Fitting a minibinder to a bacterial release factor domain protein

A binder for this site has to cover nonpolar leucine, phenylalanine and proline side chains while accommodating the lysine, arginines and loop backbone that lie among them. The target is a bacterial protein containing a prokaryotic-type class I peptide chain release factor domain. All structures and binding outcomes here are computed predictions, not laboratory measurements.

Target sequence: MTGTAPGAYPFLALADQVFLKQCILDVYTASGPGGQKRNRTYSAVRLTHRPTGLSACAEESRSQHENRERALRRLKIILALRLRALPEHDWNLPEELLPYFQPAVIRMNPKNEHYPLFCAAMLDLLFRQRGSLSTTARVLGISTAQCGPLFVISKELMAAANAIRAQFGLKPIKH

Starting binder sequence: MARPIFGSEMPRDWLVWWAREIKRDLERNGASPEQRAEDERAVLKFARAFGTPEEREAVRRIFR

Co-folded model of the target and the binder:
Amino acid sequence: MTGTAPGAYPFLALADQVFLKQCILDVYTASGPGGQKRNRTYSAVRLTHRPTGLSACAEESRSQHENRERALRRLKIILALRLRALPEHDWNLPEELLPYFQPAVIRMNPKNEHYPLFCAAMLDLLFRQRGSLSTTARVLGISTAQCGPLFVISKELMAAANAIRAQFGLKPIKH
Amino acid sequence: MARPIFGSEMPRDWLVWWAREIKRDLERNGASPEQRAEDERAVLKFARAFGTPEEREAVRRIFR
Repeated sequence: MTGTAPGAYPFLALADQVFLKQCILDVYTASGPGGQKRNRTYSAVRLTHRPTGLSACAEESRSQHENRERALRRLKIILALRLRALPEHDWNLPEELLPYFQPAVIRMNPKNEHYPLFCAAMLDLLFRQRGSLSTTARVLGISTAQCGPLFVISKELMAAANAIRAQFGLKPIKH
Repeated sequence: MARPIFGSEMPRDWLVWWAREIKRDLERNGASPEQRAEDERAVLKFARAFGTPEEREAVRRIFR
């Protein structure tokens, strides 16, 4: 039975502390210069999302807390880019994203707290529309010319959008 | 670009595992009734979205 198969949104909508309970946390010694003196500090973090098997790491900080926050954000972005809702699943714009579609032009950036959710929602819609920018724009209530730029705000999002379009025989989004 | 993952491709045992981890954590930490209700609601929402009827019942049983 293929009842409903939502994409990443249900996971991304969880409070961080609840989401982390779906994850296995590994702490380890960072490799590389700077922090590899004789004192082994267990500050590097790997989070593995058990439902999907996807994982993310962060080693940049000497603070385990900071690395956990970095890994958490990276994991959410990975989920948004990789976990896709089936086309039969109803699509609705998450209310957290309404300000970016009202009143008109959308201004999202990769550092925004809602960026993972934005990626998930936009890619699920694009996939549902078989890669078509024109029908995607229609659902969003914007012009086709306004729609393409939504998918090129980051290298990762653009690559994921173009992978979807390639699946349906379409050319990459121009930018 | 690795291919997308669909919900039907996820392992079948993670819902019940997650419910048990949540229950253990709530009991270990002496969670307030509000915290318990919020966490249980989140797990039940996932059971509706991803679970079989059997998994939904198992999750309900865990939280009784």

The 64-residue binder lays its N-terminal loop along target R82 to L86. Its first helix faces target V18, K21 and Q22, and its second faces target P10 and F11. Each variant is made from, and compared with, the best design so far, called the current lead.

The first variant is R3→D/F46→Y. Binder R3, in the loop, has a backbone hydrogen bond with target R82, while F46, in the second helix, rests against target P10, F11 and L14. The pair ranks far worse, and no reliable binding pose emerges. A hydroxyl may be costly to bury on that nonpolar patch, but the effects of the two replacements cannot be separated.

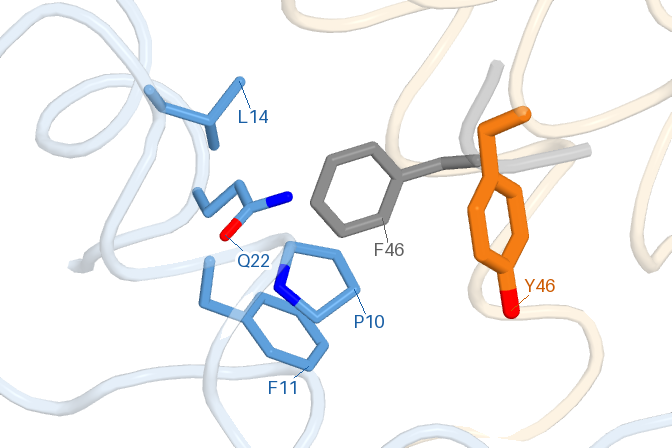
Binder F46→Y, overlaid on the earlier pose, with the old side chain gray, the new one orange and target P10, F11, L14 and Q22 blue. These views use one predicted model apiece and draw its polar contacts as dashes; the text goes by what most predictions agree on, which may be fewer bonds.

P11→K changes a binder loop residue that only grazes target P51. This variant ranks better and becomes the current lead. K11 lies against P51 and forms a backbone-to-backbone hydrogen bond with it, plausibly because lysine supplies the amide hydrogen that proline lacks. Elsewhere, binder W18 gains a hydrogen bond to the backbone of target V18, binder I22 reaches that same valine, and binder D13 loses its salt bridge with target R50.

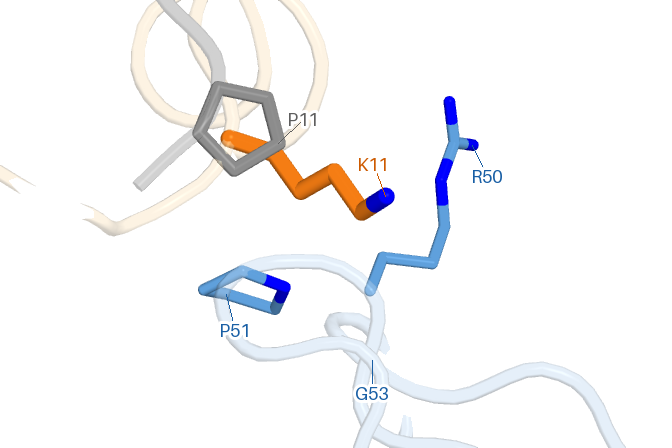
Binder P11→K beside target R50, P51 and G53.

In the binder's second helix, A42→F replaces an alanine in faint contact with target L14. The result ranks far lower and cannot be placed on the target with confidence. The likely explanation is crowding, since a space that suits a methyl group may not admit a phenyl ring.

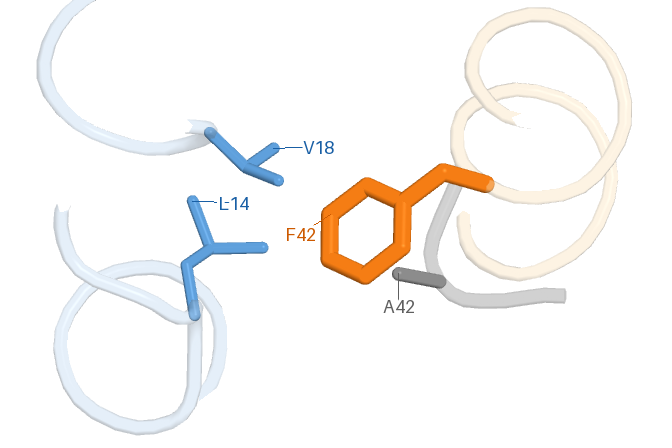
Binder A42→F with target L14 and V18.

M1→Y/F6→M alters the binder loop, where M1 now touches target A159 and F6 sits against target R84, L86 and F127. The combination is expected to hurt. Y1 finds no lasting contact, and M6 keeps L86 and F127 but loses R84. A flat ring may cover the arginine better than a flexible methionine does, although either replacement could be responsible.

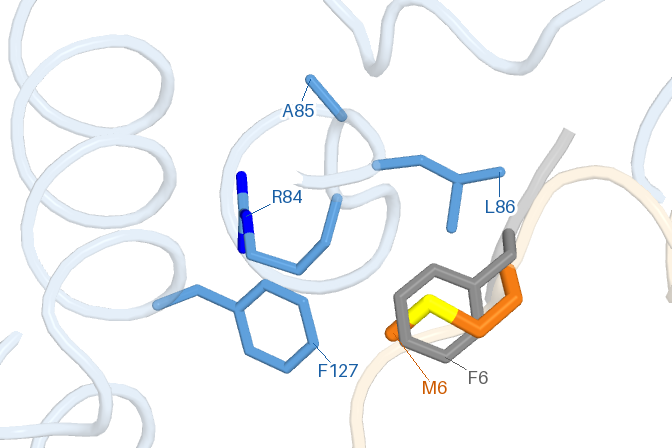
Binder F6→M among target R84, A85, L86 and F127.

R3→Y puts an aromatic residue where the binder has its backbone hydrogen bond with target R82. It ranks below the current lead. The bond disappears, and Y3 only brushes target R82 and Q167. Binder A2 and K11 also lose their packing against target R82 and P51, respectively, though binder D39 gains contact with target V18. The tyrosine appears to unsettle the loop.

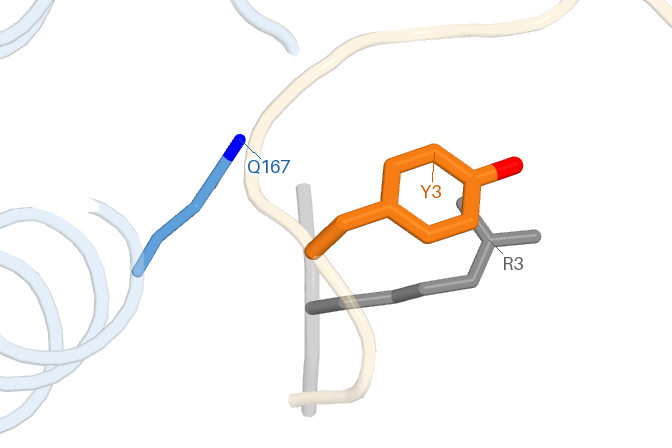
Binder R3→Y near target Q167.

R3→H/S8→E changes the same arginine along with binder S8, a loop residue that skims target A5. This variant ranks worse. H3 preserves the backbone bond to target R82, and E8 has no persistent partner. These small contact changes do not explain the decline.

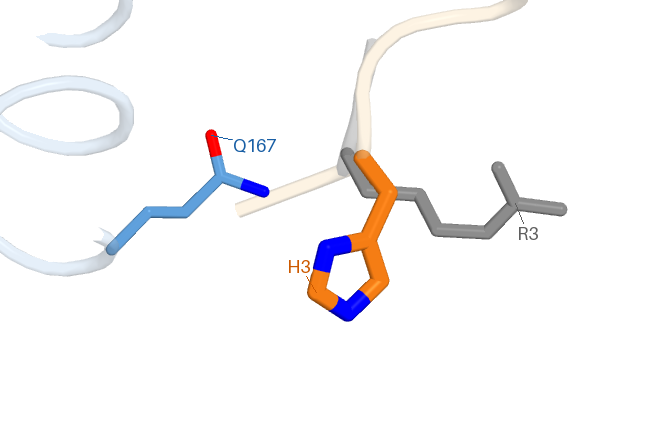
Binder R3→H near target Q167.

In M1→I/P4→A, the outgoing binder loop residues lean on target A159 and R84, respectively. Together the replacements rank lower. I1 makes only glancing contact with target A163, as does A4 with target R82 and R84. Thinner packing, or the loss of proline's restraint on the backbone, could account for the result.

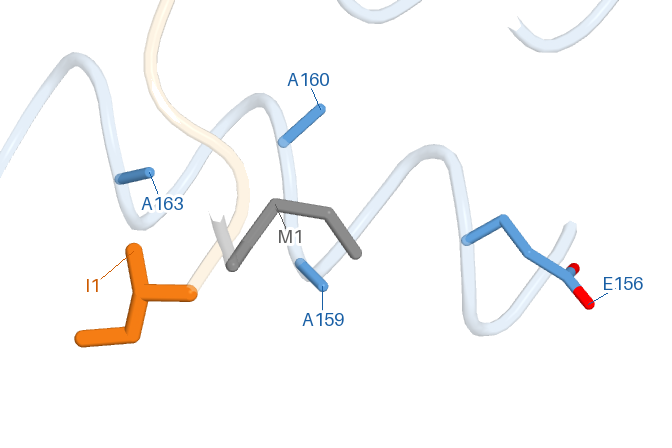
Binder M1→I with target E156, A159, A160 and A163.

F46→V shortens the binder side chain that meets target P10, F11 and L14. It ranks far better and is carried forward in the current lead. V46 keeps P10 and L14 while giving up F11, and binder D39 and A49 now settle against target V18 and P10, respectively. A smaller nonpolar residue probably lets the second helix seat more closely, trading a local contact for a better overall fit.

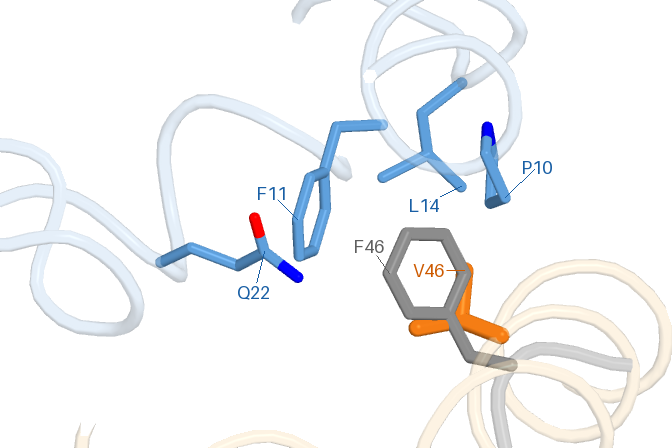
Binder F46→V facing target P10, F11, L14 and Q22.

I5→Y/I22→Y exchanges two binder isoleucines. I5, in the loop, nestles against target L54 and L83 and pairs its backbone with those of target R82 and R84. I22, in the first helix, covers target V18 and K21. The variant ranks far worse, leaving the binder's position uncertain. Tyrosine may be too bulky at one site or both.

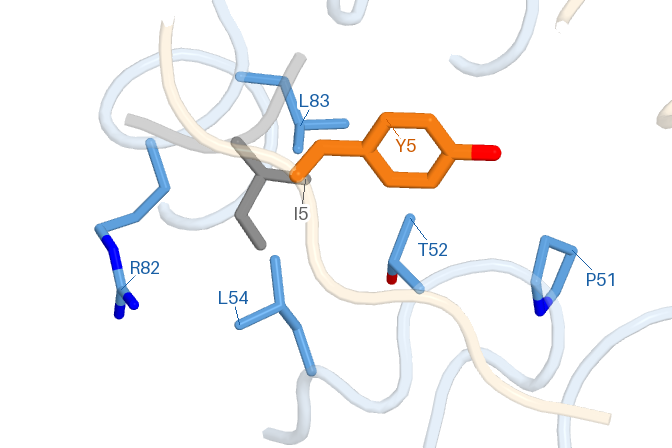
Binder I5→Y amid target P51, T52, L54, R82 and L83.

I22→T places a smaller, more polar binder residue over target V18 and K21. This replacement is expected to hurt. T22 loses V18 and scarcely reaches K21. A close approach between the positive charges of binder R28 and target K21 also disappears, but that relief apparently does not repay the lost nonpolar contact.

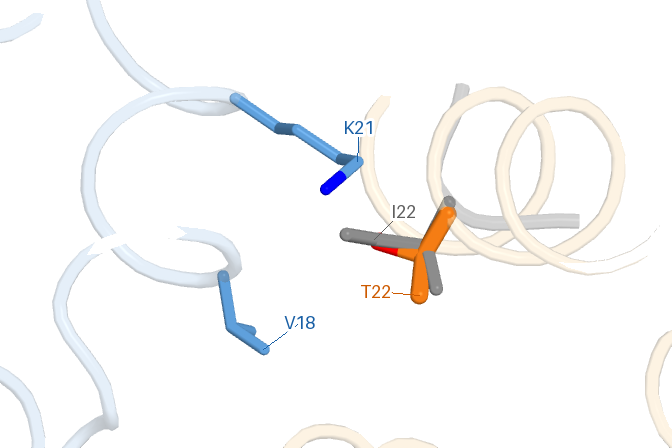
Binder I22→T opposite target V18 and K21.

W18→D/D39→S involves both helices. Binder W18 spans target L14, V18, K21 and Q22 and hydrogen-bonds to the backbone of V18, a residue that binder D39 also touches. The pair ranks far lower, with no dependable model of the complex. Aspartate offers neither the indole's broad surface nor its hydrogen bond donor, a plausible cause, though the serine may contribute.

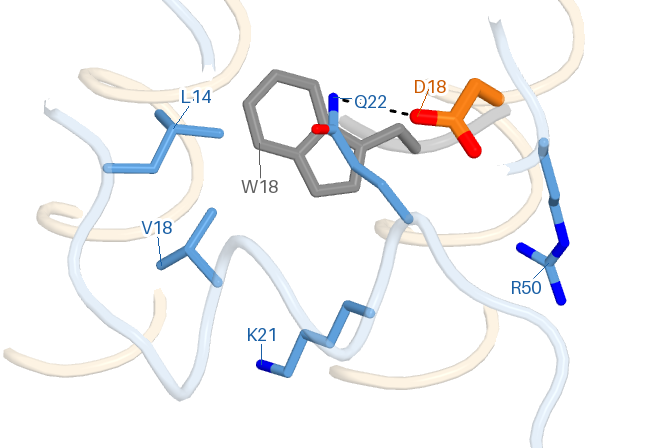
Binder W18→D with target L14, V18, K21, Q22 and R50.

F6→Y adds a hydroxyl to the binder ring lying on target R84, L86 and F127. The ranking is essentially unchanged, so the current lead keeps F6. Y6 touches the same residues, suggesting that the ring does the work and the hydroxyl is merely tolerated.

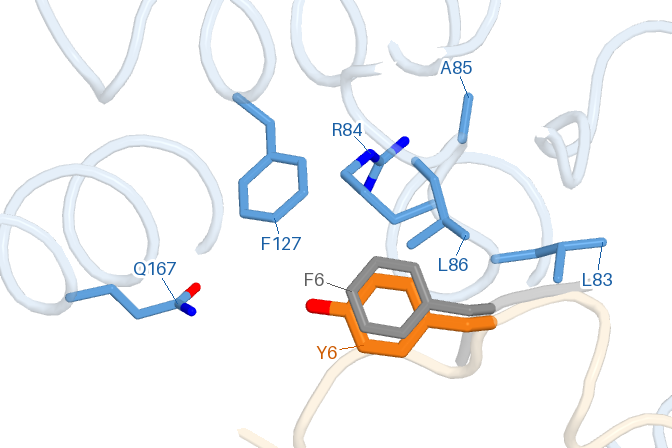
Binder F6→Y beside target R84, L86 and F127.

M10→L/F50→L introduces two leucines. Binder M10, in the loop, contacts target F11, P51, T52 and L83, while F50, in the second helix, covers target P6, P10 and F11. The variant ranks about level with the current lead and is not adopted. L50 retains the phenylalanine's partners, whereas L10 holds only F11 and L83. Leucine seems to preserve enough nonpolar surface, although opposing effects could be cancelling.

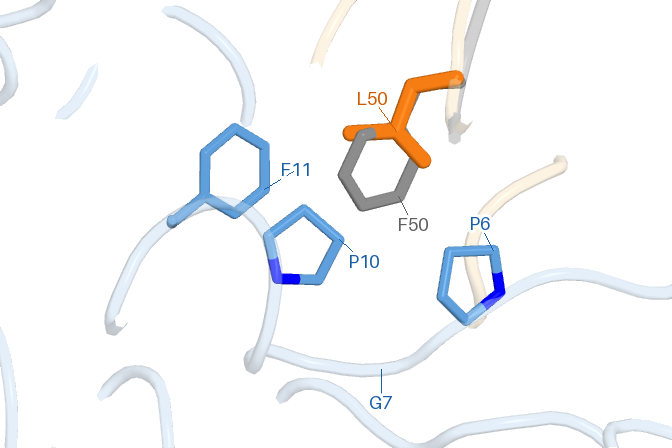
Binder F50→L against target P6, G7, P10 and F11.

M10→L/L26→N combines the same methionine replacement with a change at binder L26, a first-helix residue with no consistent target contact. This pair ranks higher and becomes the current lead. Here L10 keeps target F11, P51, T52 and L83, while N26 still has no stable partner on the target. Binder D13 gains a backbone hydrogen bond with target R50, and binder R28 no longer sits near the like charge of target K21. A subtle repositioning may be the reason, but neither replacement is tested alone.

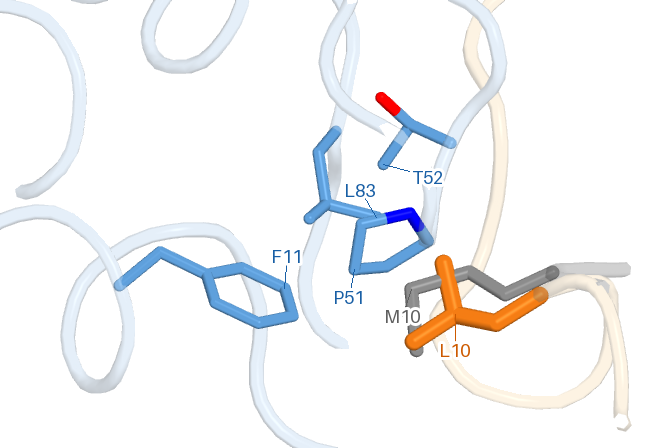
Binder M10→L among target F11, P51, T52 and L83.

L10→N/W18→Y replaces the binder leucine lying against target F11, P51, T52 and L83, and the tryptophan stretching across target L14, V18, K21 and Q22. It ranks far worse and yields no trustworthy pose. Asparagine probably suits its largely nonpolar surroundings poorly, and tyrosine may not reproduce the indole's shape or its bond to the V18 backbone. Either change might suffice.

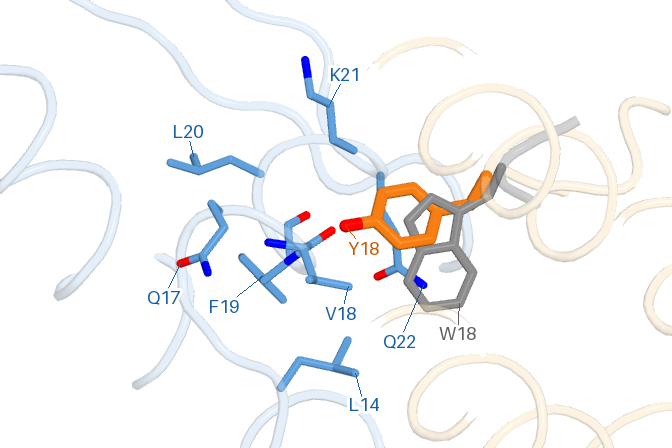
Binder W18→Y, overlaid on the earlier pose, near target L14, V18, K21 and Q22.

A2→D puts a negative charge on a binder loop residue that touches target R82. The ranking stays about the same, and A2 is retained. D2 keeps the contact and adds a salt bridge to R82, but binder D13 loses its backbone bond with target R50. The changes may offset each other, or the ion pair may gain little in competition with water.

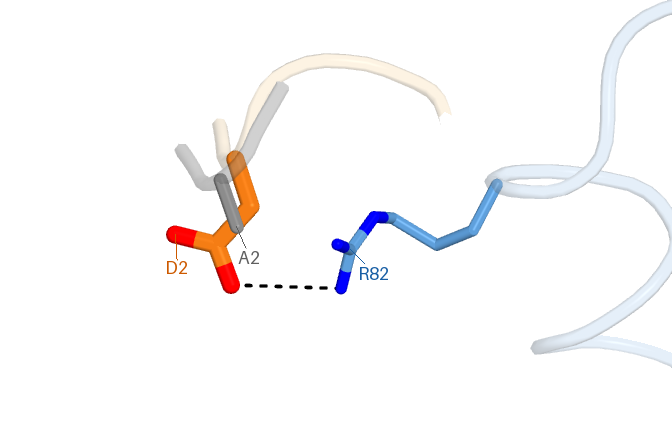
Binder A2→D next to target R82.

The best design overall carries M10→L/P11→K/L26→N/F46→V. It ranks far better than the start, and its interface is predicted with confidence.

Final binder sequence: MARPIFGSELKRDWLVWWAREIKRDNERNGASPEQRAEDERAVLKVARAFGTPEEREAVRRIFR

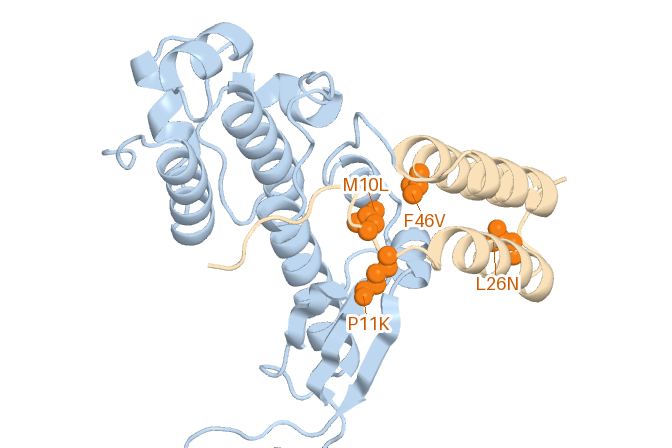
The final complex, with the target pale blue, the binder pale orange and side chains that differ from the start as orange spheres.

The predictions favor a binder loop that pairs with the target's backbone, through I5 at target R82 and R84 and through lysine rather than proline at position 11, beside target P51. They also favor keeping binder R3, an aromatic ring at position 6 and a nonpolar residue such as leucine at 10. In the first helix, binder W18 and I22 supply nonpolar cover for target V18 and K21. Binder W14, W17 and the salt-bridging D25 add modelled contacts, though no variant tests them. In the second helix, a compact valine is preferred at 46, with a small residue at 42 and a nonpolar one at 50.

Phenylalanine at binder position 42, threonine at 22 and tyrosine at 3 are each expected to hurt. Paired replacements also caution, less directly, against tyrosine at 5, 22 or 46, a polar residue at 10 and the loss of W18. On this target, predicted binding appears to benefit more from close nonpolar fit and backbone hydrogen bonds than from larger side chains or an extra salt bridge.